Researcher: The starting design is a 92-residue minibinder against a DUF1653 domain-containing protein.

Target sequence: MQSLKKGIYRHYKGNLYHLMEIATHSETGEQLAIYRALYDDFGVWARPLAMFAETVTKDGKTFPRFALEKPLD

Starting binder: GLNVPVKTEKEVRDYLKKNPFSEEVMKAVIVSVAKKNGFKARFEELRQFDGEKEPLYLVEISRKGREPQVFALALKPKAVKALAASIIKLAQ

Computed backbone of the complex, before any changes:
């Protein structure tokens, strides 16, 4: 399982997010990516860490859904 | 405010059996368990990618000289009991 760096990520649709924490779901033990949208109302979001780290295939090309732009460890 | 004097897993279970469910009660239980075991608890509401799921909260459990531990949970009795157990284990 790949360890993710905290920092600024670019979503493939162009928006920026700050991956701030990796949280443990208290019931399931699942790791969740905790990230802030750097646009609109700056909401804080959660999704499974594996889904944050996944790749996207579109028009025959594969690329990260969120690409690390600047680590902020 | 709400006074919730719980420290142990048994006290959490007993309290939650006798008191009405609410987010206020669930947060108060976590705060009390954390404080009585030497930790500070901080909450932040989370949005989920899949908007059909019930709300989650980020809970940071911290104390001086120790790396904070970060959990996510719905504020429901089962999840609160699980977090309380984790906090108590961290205190050992």
């Amino acid at each position: 399982m790949q360890s993710l760096k905290k920092g600024i990520y670019r979503h493939y649709k162009g928006n920026l997010y700050h991956l701030m924490e990796i949280a443990t779901h208290s019931e399931t033990g699942e790791q969740l990516a905790i990230y802030r949208a750097l646009y609109d109302d700056f909401g804080v979001w959660a999704r499974p860490l594996a889904m944050f780290a996944e790749t996207v295939t579109k028009d025959g090309k594969t690329f990260p859904r969120f690409a690390l732009e600047k680590p902020l460890d | 405010g709400l006074n919730v004097p719980v420290k142990t897993e048994k006290e959490v279970r007993d309290y939650l059996k006798k008191n009405p469910f609410s987010e206020e009660v669930m947060k108060a239980v976590i705060v009390s368990v954390a404080k009585k075991n030497g930790f500070k608890a901080r909450f932040e509401e989370l949005r989920q990618f899949d908007g059909e799921k019930e709300p989650l909260y980020l809970v940071e459990i911290s104390r001086k000289g120790r790396e904070p531990q970060v959990f996510a949970l719905a504020l429901k009795p089962k999840a609160v009991k699980a977090l309380a157990a984790s906090i108590i284990k961290l205190a050992q």

How does it sit?

Modeller: Binder strand 1 pairs backbone to backbone with target Val44 and Ala46, and strand 3 with target Thr24 and Ser26. Binder helix 3 rests against target Glu27. All structures and binding outcomes here are computed, and none is measured.

Researcher: What does the binder substitution p.Arg47Ala do?

Modeller: Binder Arg47, in strand 1, forms a salt bridge with target Asp41, lies against Gly43 and Trp45, and makes backbone hydrogen bonds with Val44 and Ala46. Alanine is predicted to diminish binding. The variant has no reliable placement, possibly because the bridge and side-chain packing are lost. The starting design remains the baseline.

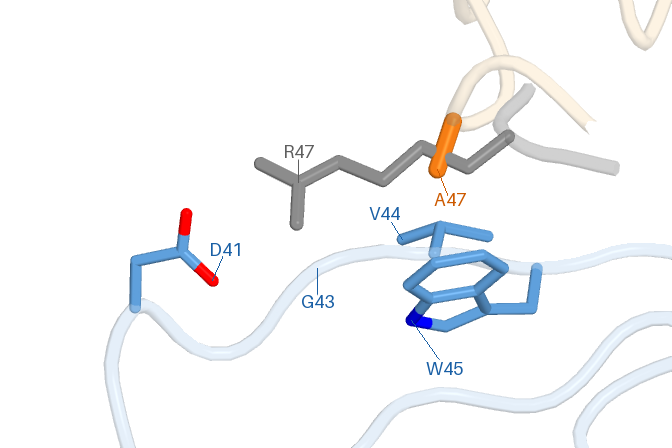
Binder p.Arg47Ala is overlaid on the baseline pose, with the old side chain gray, the new one orange, and target Asp41, Gly43, Val44 and Trp45 blue. In every panel, a dashed line is a polar contact in that particular model; the discussion ignores those that don't recur across predictions.

Researcher: And p.Glu44Lys, on the same strand?

Modeller: Binder Glu44 forms a salt bridge with target Arg36. Lysine is predicted to boost binding, and this variant becomes the baseline. Lys44 bridges to target Glu21 instead, plausibly an advantage because that acid starts out near another, binder Glu60. The pose shifts: binder Leu46 loses its packing, binder Phe49 reaches target Ile34, and binder Arg47 leaves target Asp41 to lie against Val44, near the like-charged Arg36.

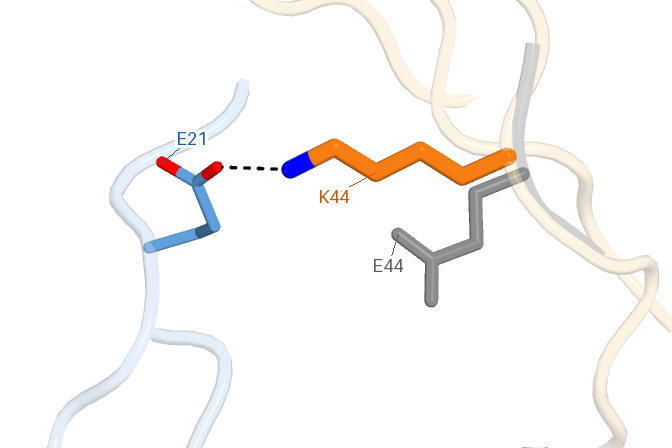
Binder p.Glu44Lys appears with target Glu21, the old binder overlaid on the new pose.

Researcher: What about p.Leu46Lys?

Modeller: Binder Leu46, in strand 1, now has no consistent target contact. Lysine is predicted to diminish binding sharply, leaving no dependable pose. Target contacts don't explain this.

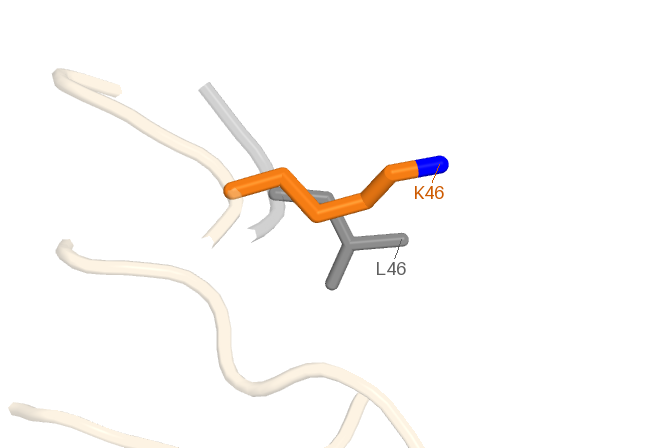
Binder p.Leu46Lys is overlaid on the baseline pose, with no target residue close enough to draw.

Researcher: How does p.Ala72Gln fare?

Modeller: Binder Ala72, in strand 3, hydrogen-bonds through its backbone to target Thr24 and Ser26. Predicted binding is greatly diminished, and the complex is not reliably placed. Glutamine could make the same backbone bonds, so its longer side chain probably crowds the paired strands.

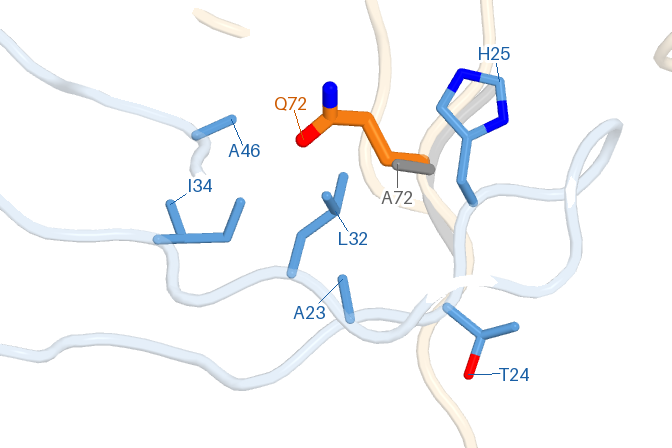
Binder p.Ala72Gln is overlaid on the baseline pose near target Ala23, Thr24, His25, Leu32 and Ile34.

Researcher: What happens with p.Lys44Tyr?

Modeller: Binder Lys44 holds the salt bridge to target Glu21. Tyrosine is predicted to diminish binding severely. No convincing pose emerges, presumably because a neutral aromatic ring cannot replace the charge pairing.

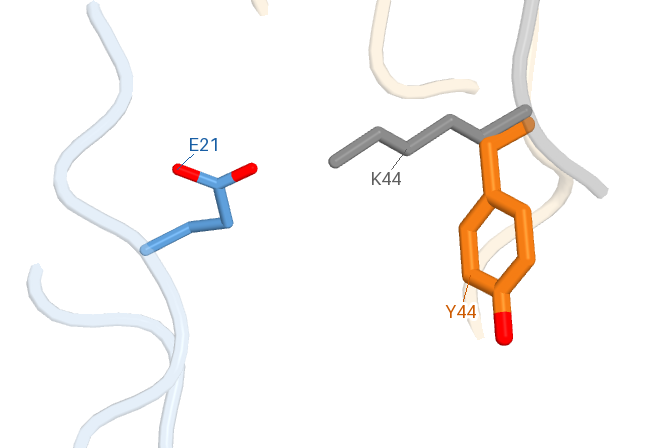
Binder p.Lys44Tyr is overlaid on the baseline pose beside target Glu21.

Researcher: And p.Val25Pro?

Modeller: Binder Val25 sits in helix 2, without lasting target contact. The substitution is predicted to diminish binding greatly, and the placement becomes uncertain. Proline lacks the backbone hydrogen used in helical bonding, so it may disturb the binder's fold.

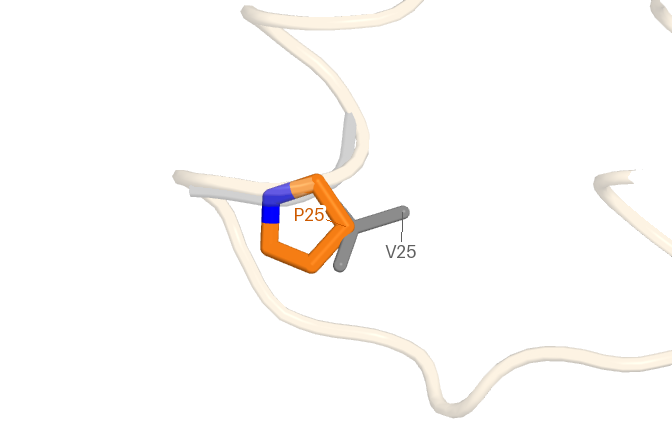
Binder p.Val25Pro is overlaid on the baseline pose, with no target residue within drawing range.

Researcher: What about p.Leu46Lys together with p.Asp50Glu?

Modeller: Binder Leu46 has no regular target partner, while loop residue Asp50 makes backbone bonds with target Val44 and Ala46 and leans on Trp45. Together they are predicted to diminish binding sharply, with no trustworthy pose. Lysine does that alone, so the glutamate's effect is unknown.

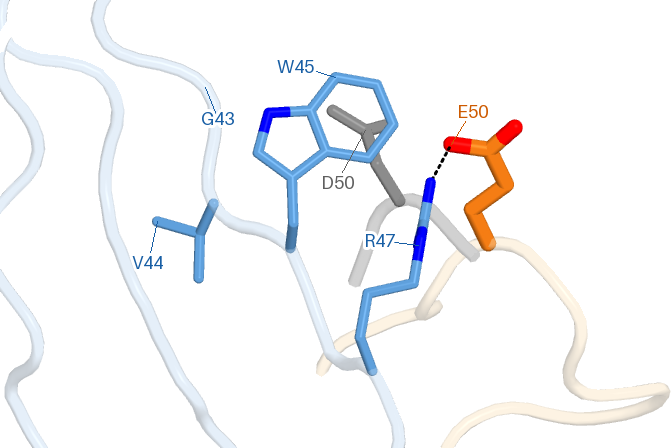
Binder p.Asp50Glu is shown with target Gly43, Val44, Trp45 and Arg47.

Researcher: What does p.Leu58His do?

Modeller: Binder Leu58, in strand 2, grazes target Ala23 and Ile34. With histidine, predicted binding is much diminished and the pose is unresolved. A polar ring probably suits these nonpolar neighbours poorly.

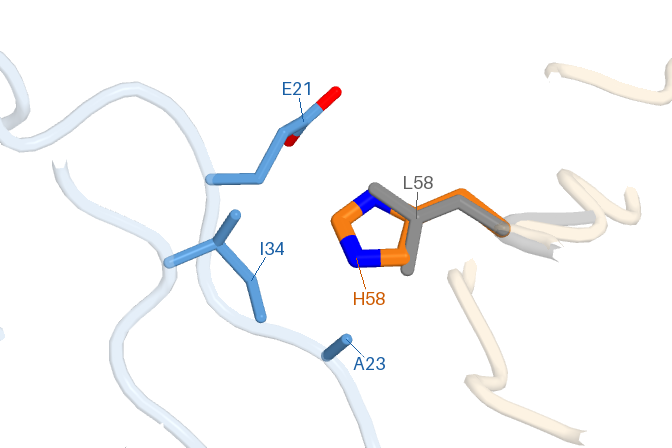
Binder p.Leu58His is overlaid on the baseline pose near target Glu21, Ala23 and Ile34.

Researcher: And p.Leu58His with p.Phe71Tyr?

Modeller: Alongside Leu58's light contacts, binder Phe71 in strand 3 rests on target Thr24. The pair is predicted to diminish binding heavily, giving no reliable arrangement. Histidine could account for that; tyrosine does not rescue it, but cannot be judged separately.

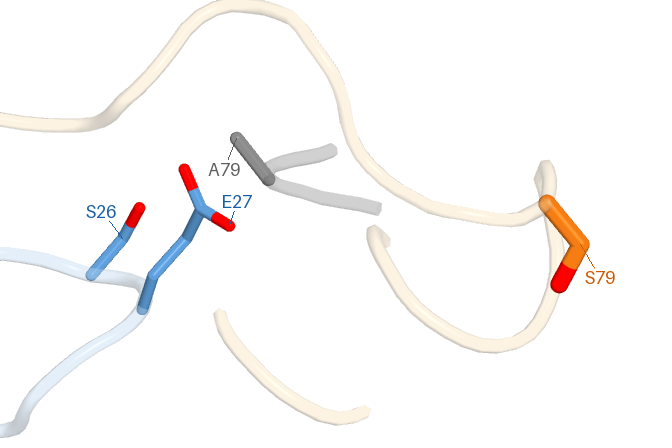
Binder p.Ala79Ser, the substitution discussed next, is overlaid on the baseline pose beside target Ser26 and Glu27.

Researcher: How does p.Ala79Ser fare?

Modeller: Binder Ala79, in helix 3, sits against target Glu27. Serine is predicted to diminish binding greatly, with no settled pose. Its added hydroxyl may fit this close contact poorly, or serine may weaken the helix.

Researcher: What about p.Lys76Tyr?

Modeller: Binder Lys76, in a loop, forms a salt bridge with target Glu27. Tyrosine is predicted to diminish binding. It hydrogen-bonds to Glu27 and lies against it, and binder Ala82 also reaches that residue, but binder Arg47 and Phe49 lose some packing. A neutral hydrogen bond seems a poor exchange for the charge pair.

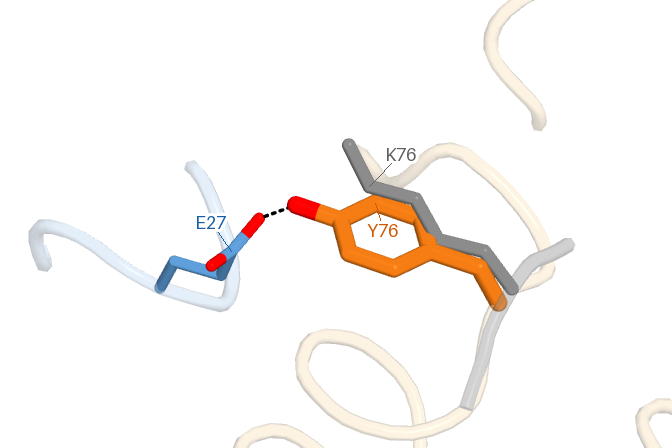
Binder p.Lys76Tyr is shown with target Glu27.



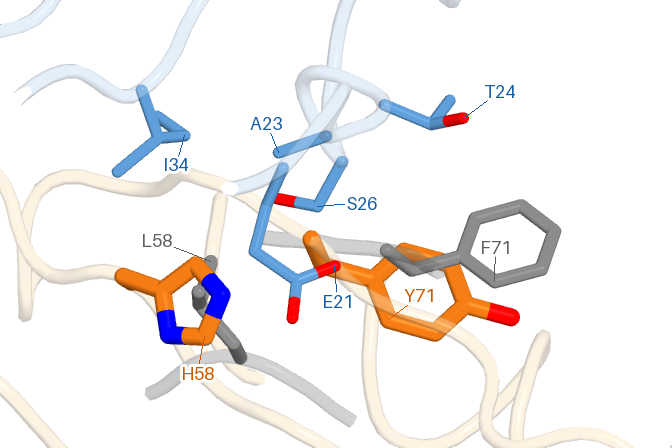
Binder p.Leu58His and p.Phe71Tyr appear with target Glu21, Ala23, Thr24, Ser26 and Ile34.

Researcher: What happens with p.Glu52Arg?

Modeller: Binder Glu52, in a loop, brushes target His25, Leu32 and Ala46. Reversing its charge is predicted to diminish binding severely, and no dependable pose remains. Such light contacts don't explain so large an effect.

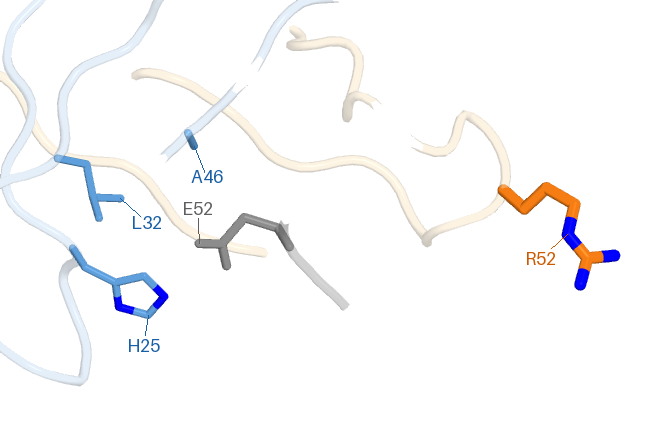
Binder p.Glu52Arg is overlaid on the baseline pose near target His25, Leu32 and Ala46.

Researcher: And p.Ala72Tyr with p.Ala79Asn?

Modeller: Binder Ala72 pairs with the backbone of target Thr24 and Ser26, and binder Ala79 meets target Glu27. Predicted binding is greatly diminished, without a credible placement. Both sites appear short of room, though this variant cannot apportion the loss.

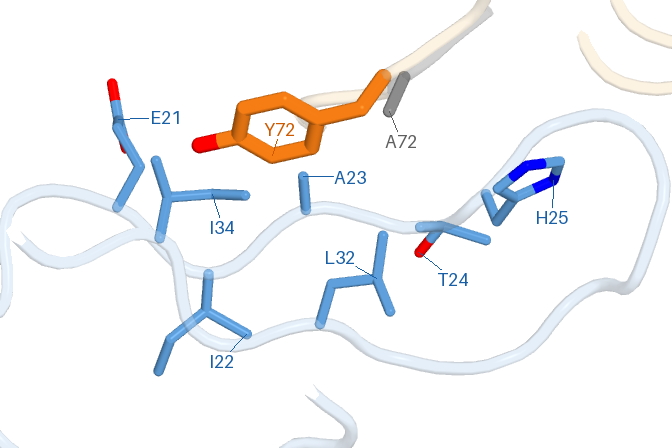
Binder p.Ala72Tyr is overlaid on the baseline pose near target Ala23, Thr24, His25, Leu32 and Ile34.

Researcher: What about p.Arg47Ala with p.Phe71Met?

Modeller: Binder Arg47 lies against target Val44, near the positive Arg36, and binder Phe71 rests on target Thr24. The pair is predicted to boost binding greatly, and joins Lys44 in the baseline. Ala47 and Met71 keep those packing partners while the pose shifts. Binder Glu45 reaches target Val44, binder Gln48 bonds to the Val44 backbone and meets Trp45, and binder Phe49 gives up target Ile34, Val44 and Trp45.

In the starting design, removing the arginine sacrifices a salt bridge. Here that bridge is already gone, so alanine may instead relieve repulsion. Neither substitution appears alone on this baseline, so the credit stays with the pair.

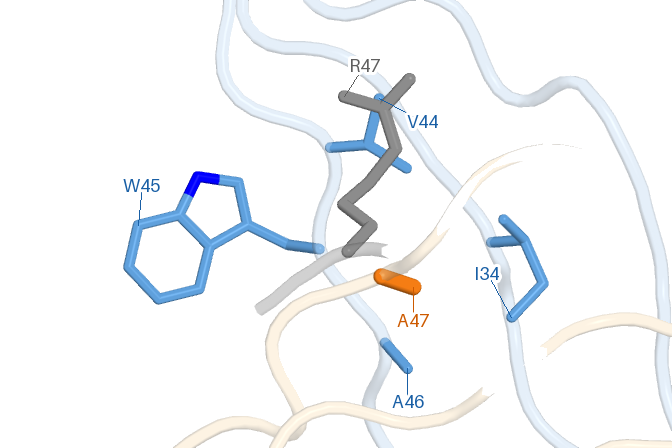
Binder p.Arg47Ala appears with target Ile34, Val44, Trp45 and Ala46, the old binder overlaid on the new pose.

Researcher: What does p.Tyr15Phe do?

Modeller: Binder Tyr15, in helix 1, has no persistent target contact. Predicted binding is essentially unchanged, and the baseline keeps tyrosine. Phenylalanine also stays clear of the target, suggesting that the hydroxyl matters little.

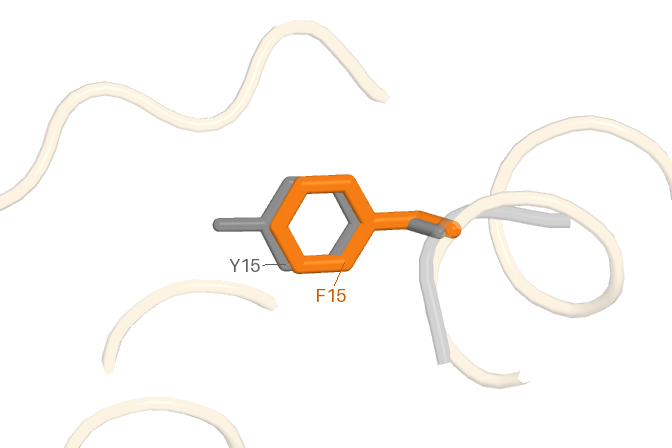
Binder p.Tyr15Phe is shown, with no target residue close enough to draw.

Researcher: And p.Leu46Met?

Modeller: Binder Leu46 now brushes target Val44. Methionine leaves predicted binding about the same and is not carried forward. It keeps that light contact, while binder Ala47 gains packing with target Trp45 and binder Asp50 loses packing with target Arg47. A flexible nonpolar replacement seems tolerable.

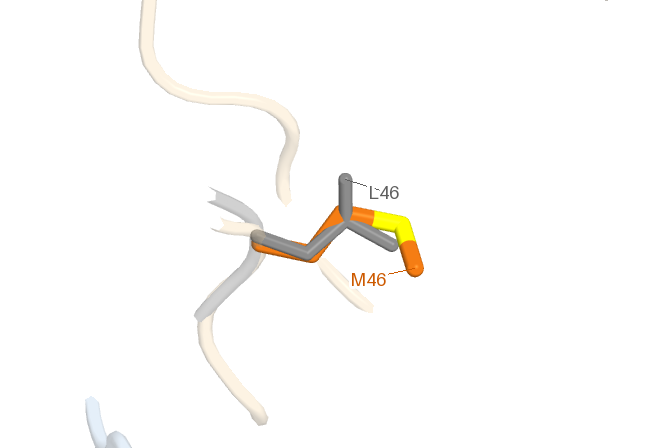
Binder p.Leu46Met is shown, with no target residue within drawing range.

Researcher: How does p.Ala72Arg fare?

Modeller: Binder Ala72 still bonds through its backbone to target Thr24 and Ser26. Arginine is predicted to diminish binding sharply, leaving the pose undetermined. As with glutamine, a long side chain probably obstructs strand pairing.

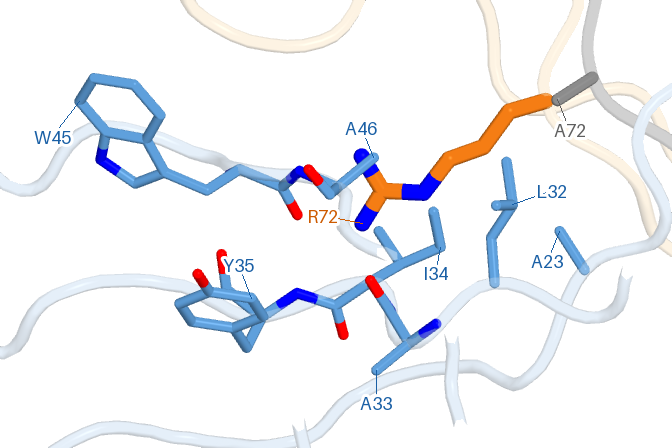
Binder p.Ala72Arg is overlaid on the baseline pose near target Ala23, Leu32, Ile34, Trp45 and Ala46.

Researcher: What about p.Leu46Ser with p.Leu56Lys?

Modeller: Binder Leu46 grazes target Val44, and binder Leu56, in strand 2, lightly meets target His25, Leu32 and Ala46. The combination is predicted to diminish binding. Serine still brushes Val44, but lysine retains only His25. Despite new packing elsewhere, binder Asp50 loses its backbone bond to target Ala46 and its packing with target Arg47. Losing nonpolar side chains may loosen the sheet, though either substitution could be responsible.

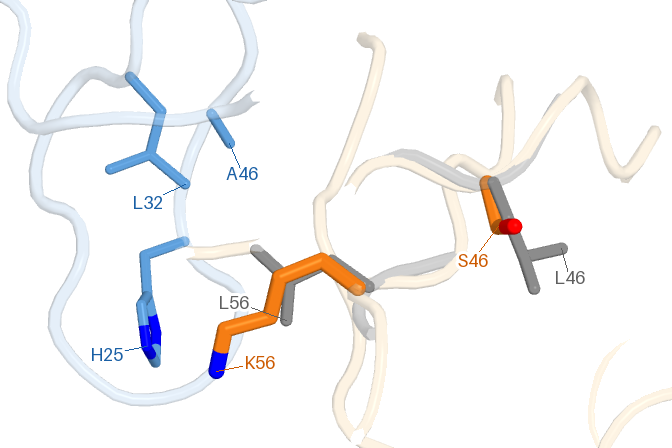
Binder p.Leu56Lys and p.Leu46Ser appear with target His25, Leu32 and Ala46.

Researcher: And p.Leu46Phe with p.Ala79Ile?

Modeller: Binder Leu46 skims target Val44, and binder Ala79 rests on target Glu27. Predicted binding is much diminished. Both replacements keep those contacts and binder Ala47 reaches target Trp45, but packing is lost between binder Ala82 and target Glu27, and between binder Asp50 and target Arg47. Isoleucine may push helix 3 away, although phenylalanine could also contribute.

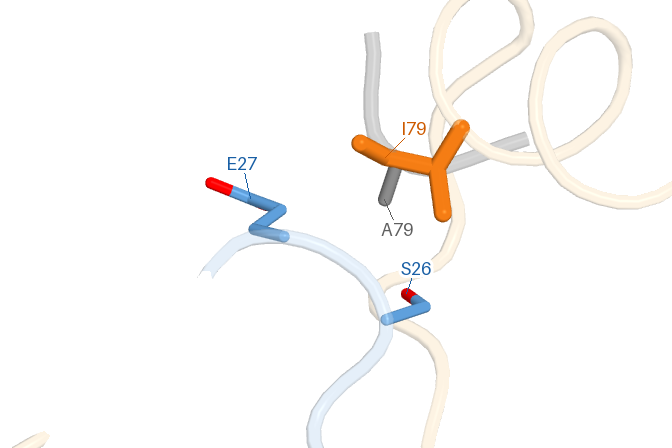
Binder p.Ala79Ile is shown with target Ser26 and Glu27.

Researcher: Which design ranks highest overall?

Modeller: The variant carrying p.Glu44Lys, p.Arg47Ala and p.Phe71Met. Together these are predicted to boost binding greatly over the start, with a confidently modelled interface.

Its sequence: GLNVPVKTEKEVRDYLKKNPFSEEVMKAVIVSVAKKNGFKARFKELAQFDGEKEPLYLVEISRKGREPQVMALALKPKAVKALAASIIKLAQ

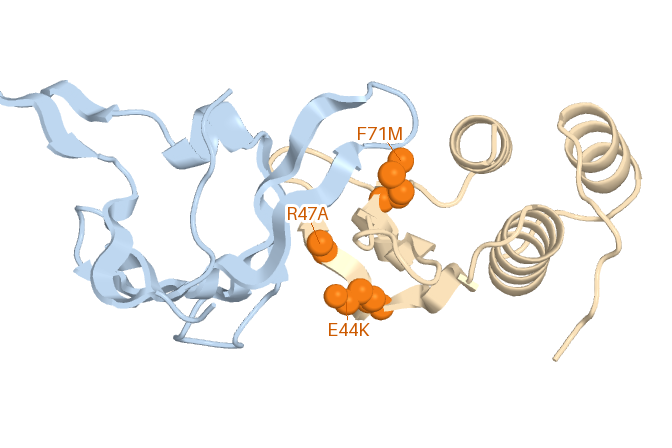
The whole final complex shows the target pale blue, the binder pale orange, and side chains that differ from the start as orange spheres.

Researcher: What does this target want from a binder?

Modeller: The predictions favor backbone pairing along two stretches: binder Gln48 and Asp50 with the target's Val44 to Ala46 segment, and binder Val70 and Ala72 with its Thr24 to Ser26 segment. Complementary charges flank these, with binder Lys44 meeting target Glu21, binder Lys76 meeting target Glu27, and binder Asp50 meeting target Arg47.

They also favor nonpolar packing: binder Phe49 against target His25, Leu32, Ala46 and Arg47, and binder Leu58 against target Ile34. Binder Ala47 and Met71 are favored as a pair alongside Lys44. Alanine suits binder positions 72 and 79, and leucine or methionine suits 46.

On the binder, the predictions argue against bulk at 72, even serine at 79, histidine at 58, and tyrosine in place of either bridging lysine. They also disfavor lysine at 46, arginine at 52 and proline at 25, so a position with little target contact is not necessarily free to change.